# Nanobody design against an HMA domain-containing protein

The target is an HMA domain-containing protein from a Gammaproteobacteria bacterium.

Target sequence: MNMVQVYISETLNANRLRDVKDMMLTIPHVHNVEFNDKLPHDMLVEFDANYNVPISIVKKLENEGIHLDIISA

Starting nanobody, numbered sequentially along its chain: QVQLQESGGGLVQAGGSLRLSCAASGSSISNYLVGWYRQAPGKQRELVAVIVGAVAFYADSVKGRFTISRDNAKNTVYLQMDSLRPEDTAVYYCNAVPLRGGGAEYWGQGTQVTVSS

Predicted starting complex, target first:
């Protein structure tokens, strides 16, 4: 099991944050997704370390025009 | 567009070490999420390690034995493989996905690693 912190450049409203969370949960081998309620730019994704989940995160967010950086693991 | 060229594979005794290189051209490798994968005969290709920004992570089977790193001046990503085992025998591929660019994937041609017992 592994965890990455994803920083989202855009300021997303509550509806878009829910959409992003739901989108991340569709990625195979993702186990949990959390946003920091006070700092809604930071998303934590827990996943099976044997799969390249970060590549799927990049692809899905880039496809929606959402810009990200991966800060920690 | 980035072009990737793997090198450093070969035949090595169990317990030995190898360092693989994934040399990039046409674009700066620092702008990519870079992964090493491997595929043994008759098996599906599996993830080995990933580097993006200052972050690296590893598949369970190689954690503690393999180290991924990036040298931006040489535009190259490395996989240092220590304590090699016969089950590490495979063709190793590097893969790159730009952080900004719609999710395009680029692959090298692969380099053979053979670990004898």

All structures and binding effects described here are computed predictions, not measurements.

## Along the target's helix and its flanks

The first variant combines L33I in CDR1 with V52I in CDR2, and predicted binding moves upward. Binder residue 33 stays on target I55 while trading P54 for V58 in the same helix. The longer I52 keeps target I70 and picks up P54, and binder V55 and F57 also reach I70. Fuller coverage of this nonpolar surface plausibly outweighs the contacts binder R100 loses with target H67 and L68. Both mutations carry forward, with the credit shared.

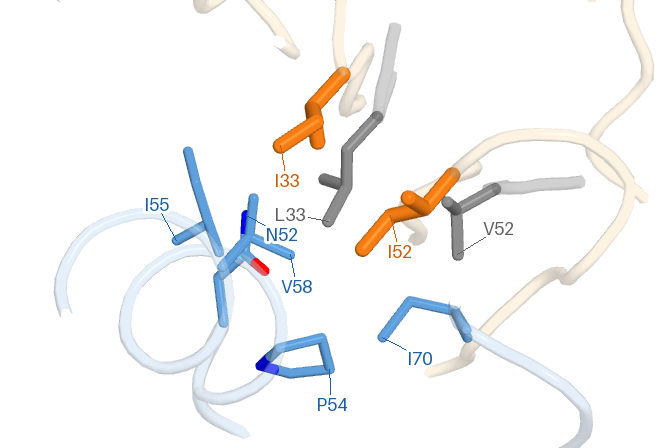
L33I and V52I beside target P54, I55, V58 and I70, with old side chains gray, new ones orange and target residues blue. In every panel, a dashed line is a polar contact in that particular model; a bond that most other predictions lack is treated as absent in the text.

In terms of predicted binding, Y58L in CDR2 with R100Y in CDR3 is a step backward from the best design so far. Binder R100 forms salt bridges with target E62 and D69, whereas tyrosine manages only a hydrogen bond to the target's L68 backbone. Binder L58 gains a backbone hydrogen bond to target N2, which probably cannot offset the lost charge pairing.

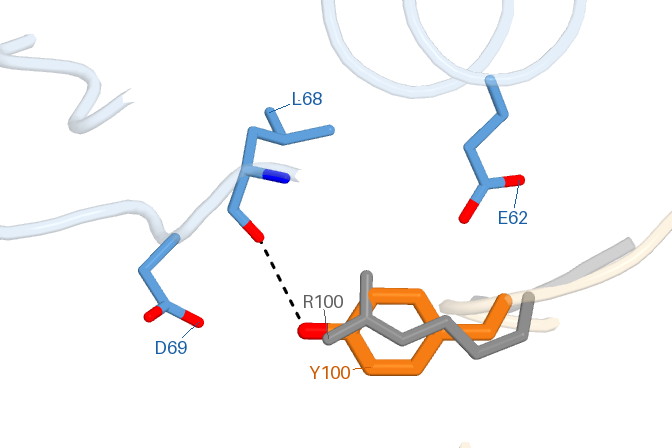
R100Y with target E62, L68 and D69.

A59T in CDR2 with G101E in CDR3 is expected to destabilize the complex. The threonine packs against target N50, but binder L47 and D60 stop doing so. Binder residue 101 loses its backbone hydrogen bond to target K59, and the glutamate finds no lasting partner. A negative charge may be poorly placed near the target's acidic E62.

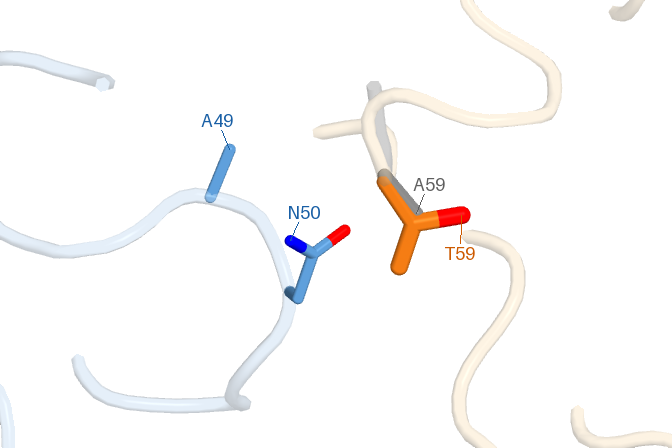
A59T with target A49 and N50.

For V55L in CDR2 with G101Y, the predicted direction of binding is downward. Binder V55 rests on target I70, S72 and A73 at the chain's end, while leucine retains only S72. The pose shifts, the backbone hydrogen bond of binder residue 101 moves from target K59 to E62, and binder F57 leaves target V4 and I70. Thinner coverage of these strands may explain the decline.

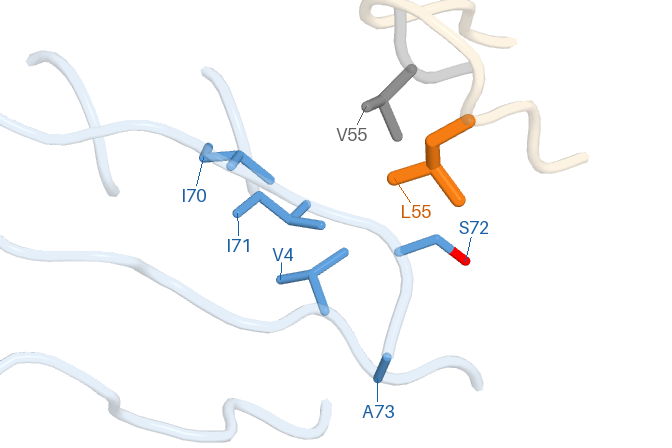
V55L with target V4, I70, I71, S72 and A73.

## The patch around target F47, P54 and I70

F57D in CDR2 with V97L in CDR3 is a large step backward in predicted binding, and no reliable pose emerges. In the best design so far, binder F57 lies against target V4, F47, P54, I70 and A73, and binder V97 against target I55. Burying a charged aspartate in that greasy patch is a likely cost, though the larger leucine could contribute.

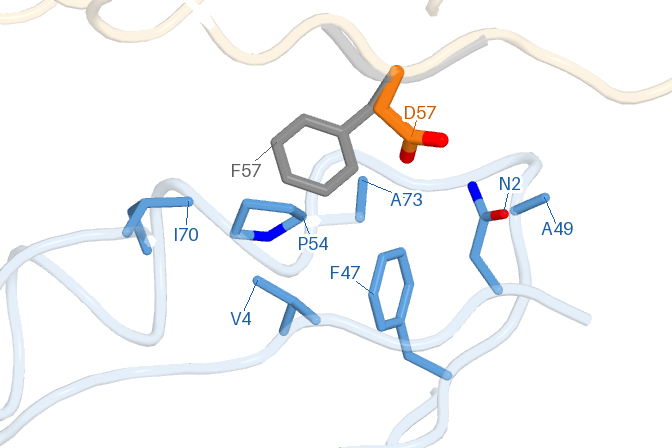
F57D laid onto the earlier design's pose, with target V4, F47, P54, I70 and A73.

V55I with F57V is predicted to destabilize the complex severely, leaving the nanobody's placement uncertain. Both side chains remain nonpolar, so hydrophobicity alone seems insufficient. Valine may be too short to replace the ring, or isoleucine may crowd the target's chain end.

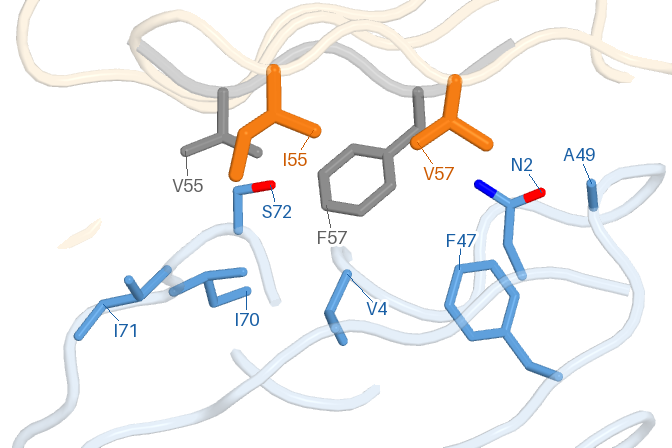
V55I and F57V with target V4, F47, I70, I71 and S72.

With I33M and V55W, computed binding falls sharply, and there is no trustworthy pose to inspect. A flexible methionine replaces the branched side chain on target I55 and V58, and a bulky indole replaces the valine on target I70, S72 and A73. Either could spoil the fit.

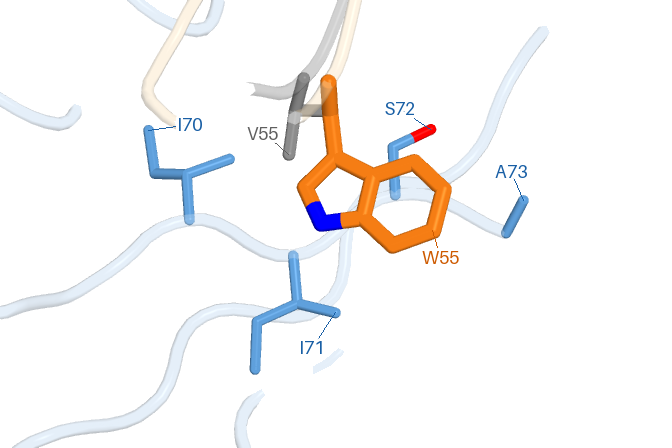
V55W with target I70, I71, S72 and A73.

In terms of predicted binding, F57N with P98R in CDR3 falls far behind the best design so far. In a shifted pose, the asparagine hydrogen-bonds to target N2 and the A49 backbone, and keeps F47, but gives up V4, P54, I70 and A73. Binder R98 only grazes target E62, where proline had a backbone hydrogen bond to target K59. Binder V50 and V55 also lose packing. The new polar contacts appear to be a poor exchange for nonpolar burial.

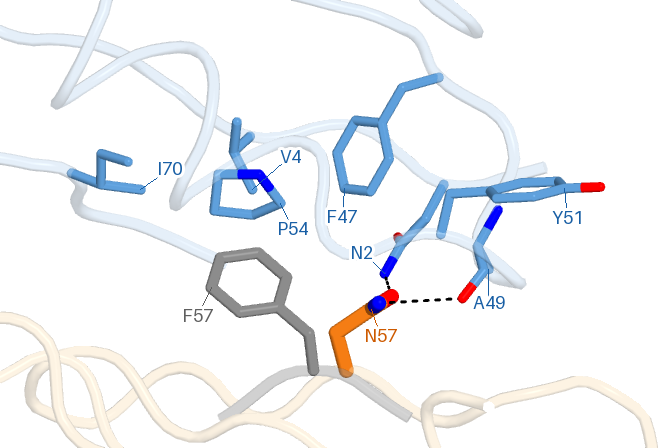
F57N with target N2, V4, F47, A49, P54 and I70.

V55M with G101R is expected to weaken the complex greatly. No dependable pose is found, so contacts cannot identify the cause. Like V55L with G101Y, this variant both lengthens the binder side chain at the target's chain end and replaces a CDR3 glycine whose backbone meets the target helix.

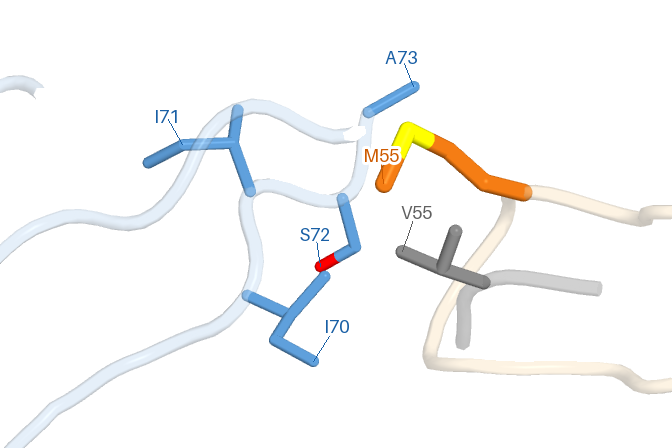
V55M with target I70, I71, S72 and A73.

Predicted binding heads downward for I52V with F57P. The restored binder V52 still contacts target P54 and I70, but proline reaches only target N2 and F47. The pose shifts and binder V55 slips off target I70 and A73. Proline probably covers too little of the patch, and it may also distort the binder's backbone.

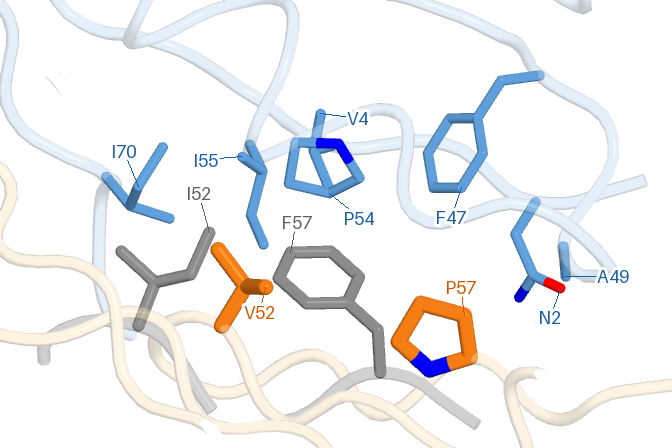
I52V and F57P with target N2, V4, F47, P54 and I70.

N31I in CDR1 with V97Q is neither a gain nor a loss in predicted binding, and is not carried forward. Binder residue 31 has no persistent target contact in either form. Glutamine packs against target I55 as valine does, suggesting that position 97 can accept a neutral polar group. Binder I52 loses target I70 without evident cost.

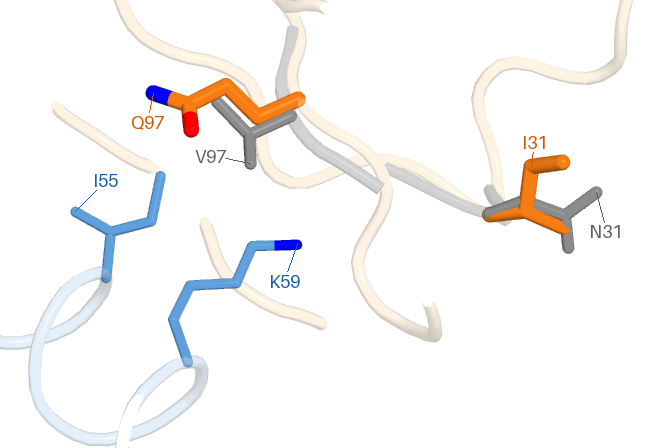
V97Q and N31I with target I55 and K59.

I33P with I52L is computed to destabilize the complex heavily, with no convincing pose. These mutations replace the binder isoleucines that cover target P54, I55, V58 and I70. Proline may disturb the backbone of CDR1, and leucine branches differently from isoleucine, but their effects cannot be separated.

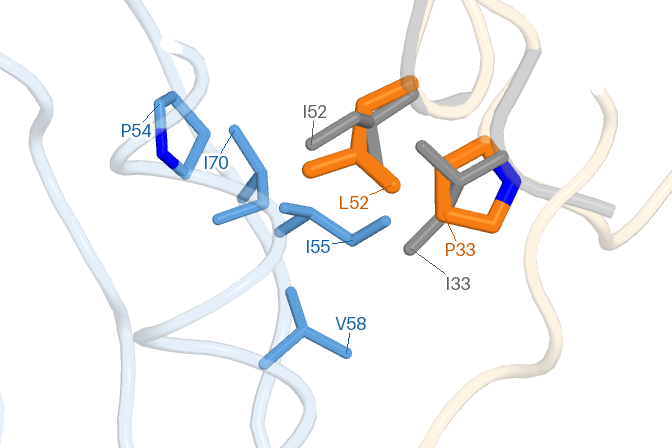
I33P and I52L laid onto the earlier design's pose, with target P54, I55, V58 and I70.

F57I with Y58F leaves predicted binding about level, so the best design so far stands. Binder I57 packs against target N2, F47 and A49, a smaller footprint than the ring's, while binder F58 only brushes target A49. A new salt bridge from binder E105 to target K59 and a hydrogen bond from binder R100 to the target's L68 backbone may compensate. An aromatic ring at position 57 thus seems dispensable, at least in this pairing.

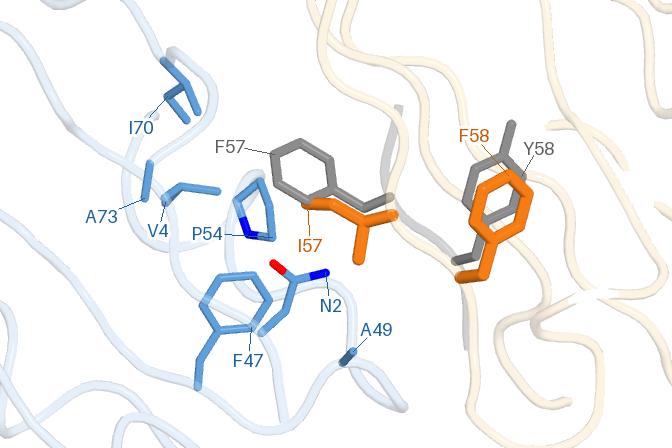
F57I and Y58F with target N2, F47, A49, P54 and I70.

## The acidic edge at target E62 and D69

In terms of predicted binding, G53R in CDR2 with P98K is an improvement over the best design so far. Binder G53 has no stable contact, whereas arginine forms a salt bridge with target D69. Binder K98 gives up proline's backbone hydrogen bond to target K59 and only skims V58 and E62. As the pose shifts, binder R100 hydrogen-bonds to target S9, binder I33 gains target P54, and binder F57 trades target V4 and I70 for A49. Added positive charge plausibly suits this acidic edge, and both mutations carry forward.

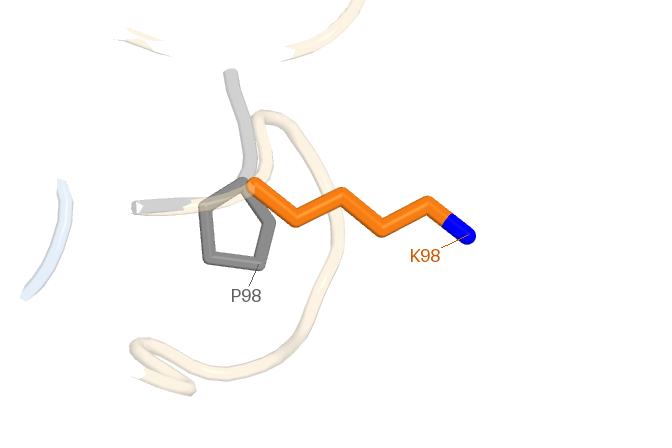
P98K, with the old binder laid onto the new pose and no target residue close enough to draw.

R53G with G101A is predicted to destabilize the complex substantially. The salt bridge to target D69 disappears, and alanine loses the backbone hydrogen bond that binder G101 now makes to target E62. Binder R100 lets go of target S9, and binder D60 comes close to the like-charged target D48. This supports a role for the arginine, although the glycine replacement may share the blame.

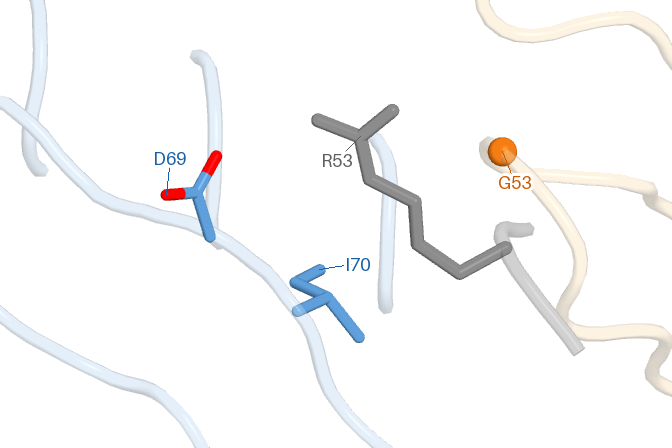
R53G with target D69 and I70.

For F57L with R100H, binding is projected to move downward. Leucine keeps target F47 but exchanges A49 and P54 for N2 and V4. Histidine hydrogen-bonds to target E62 yet loses arginine's contacts with S9 and H67. Binder I33 also leaves target P54. Reduced cover on that proline and a shorter, mostly neutral side chain at binder position 100 could both matter.

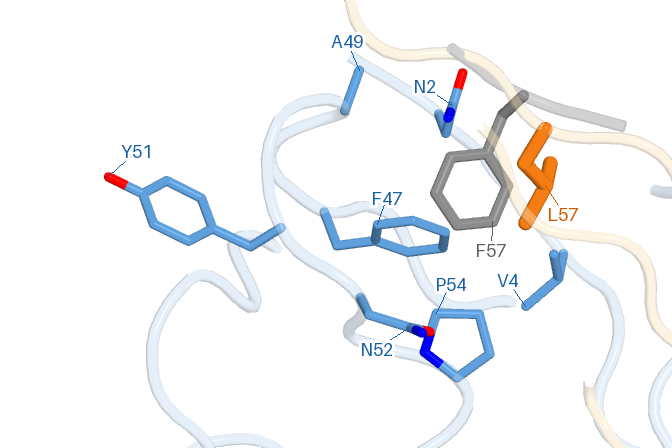
F57L with target N2, V4, F47, A49 and P54.

I52V with G103K in CDR3 is a major step backward in predicted binding. Valine keeps the contact with target I70, and the lysine finds no steady partner where glycine lightly touched target K59 and E62. Binder I33, F57 and R100 lose target P54, A49 and S9 respectively, and binder D60 nears target D48. The mutated residues' own contacts do little to explain so large a drop.

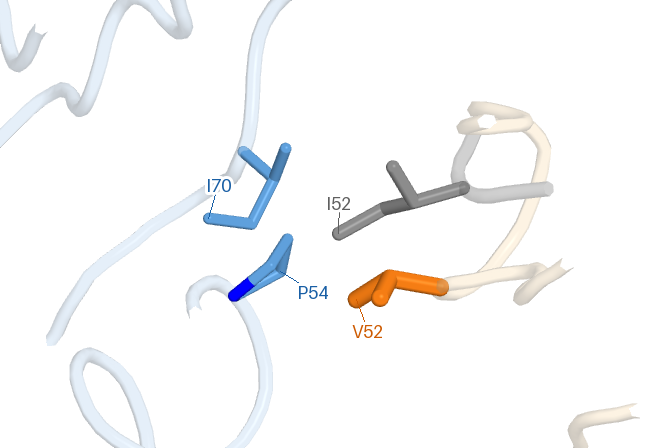
I52V with target P54 and I70.

## The rim near target N2, N50 and I55

A56N in CDR2 with V97E is expected to destabilize the complex markedly, and no pose can be assigned with confidence. Binder A56 only grazes target N2, while binder V97 rests on target I55. Since the similarly sized glutamine is tolerated at position 97, charge against a nonpolar surface is a reasonable suspect, though the asparagine is not cleared.

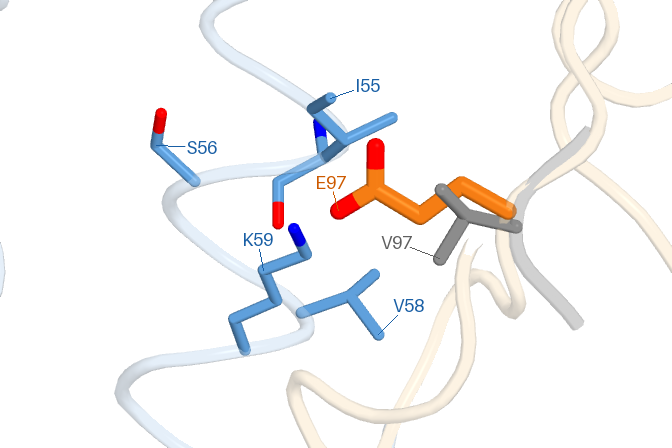
V97E laid onto the earlier design's pose, with target I55, S56, V58 and K59.

A56I with A59H sends predicted binding upward, and both mutations are kept. Binder I56 remains at the fringe of target N2. Histidine packs against target N50, which alanine hardly reaches, while binder L47 relinquishes that contact and binder V55 gains target I71. Threonine at position 59 also reaches N50 in a variant that fares worse, so this contact alone does not explain the gain.

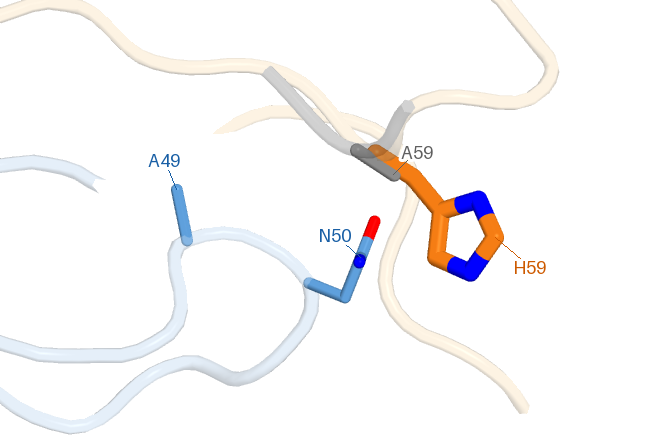
A59H with target A49 and N50.

## The whole interface

The best design overall carries L33I, V52I, G53R, A56I, A59H and P98K. It is predicted to bind far better than the starting nanobody, with a confidently modelled interface.

Final sequence: QVQLQESGGGLVQAGGSLRLSCAASGSSISNYIVGWYRQAPGKQRELVAVIIRAVIFYHDSVKGRFTISRDNAKNTVYLQMDSLRPEDTAVYYCNAVKLRGGGAEYWGQGTQVTVSS

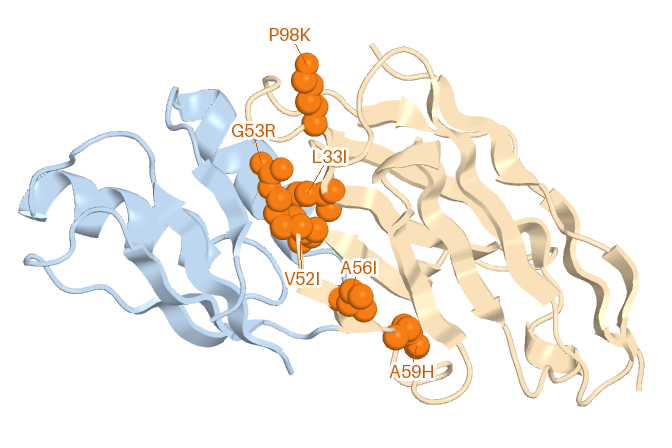
The whole final complex, with the target pale blue, the binder pale orange and side chains that differ from the start as orange spheres.

Because mutations come in pairs, preferences at single positions remain inferences. The predictions favor a closely fitted nonpolar core: isoleucines at binder positions 33 and 52 over target P54, I55, V58 and I70, a compact valine at 55 against the target's chain end, and phenylalanine at 57 on target F47, A49 and P54. Isoleucine is a possible alternative at 57. Binder position 97, on target I55, accepts valine or glutamine.

Around that core, the predictions favor arginine at binder position 53 for target D69, arginine at 100 near target S9 and E62, and glycines at 101 to 103, whose backbone hydrogen-bonds to E62. Binder E105 pairs with target K59. The target loop from N50 to N52 is held by hydrogen bonds from binder Y37 and D60 and packing from binder L47, V50 and H59.

On this evidence, the changes to avoid are polar or small residues at binder position 57, anything larger than valine at 55, acids at 57 or 97, and replacements for R100, G101 or G103. Extra positive charge is not favored everywhere, and its clearest case is where it reaches a target carboxylate without disturbing the core.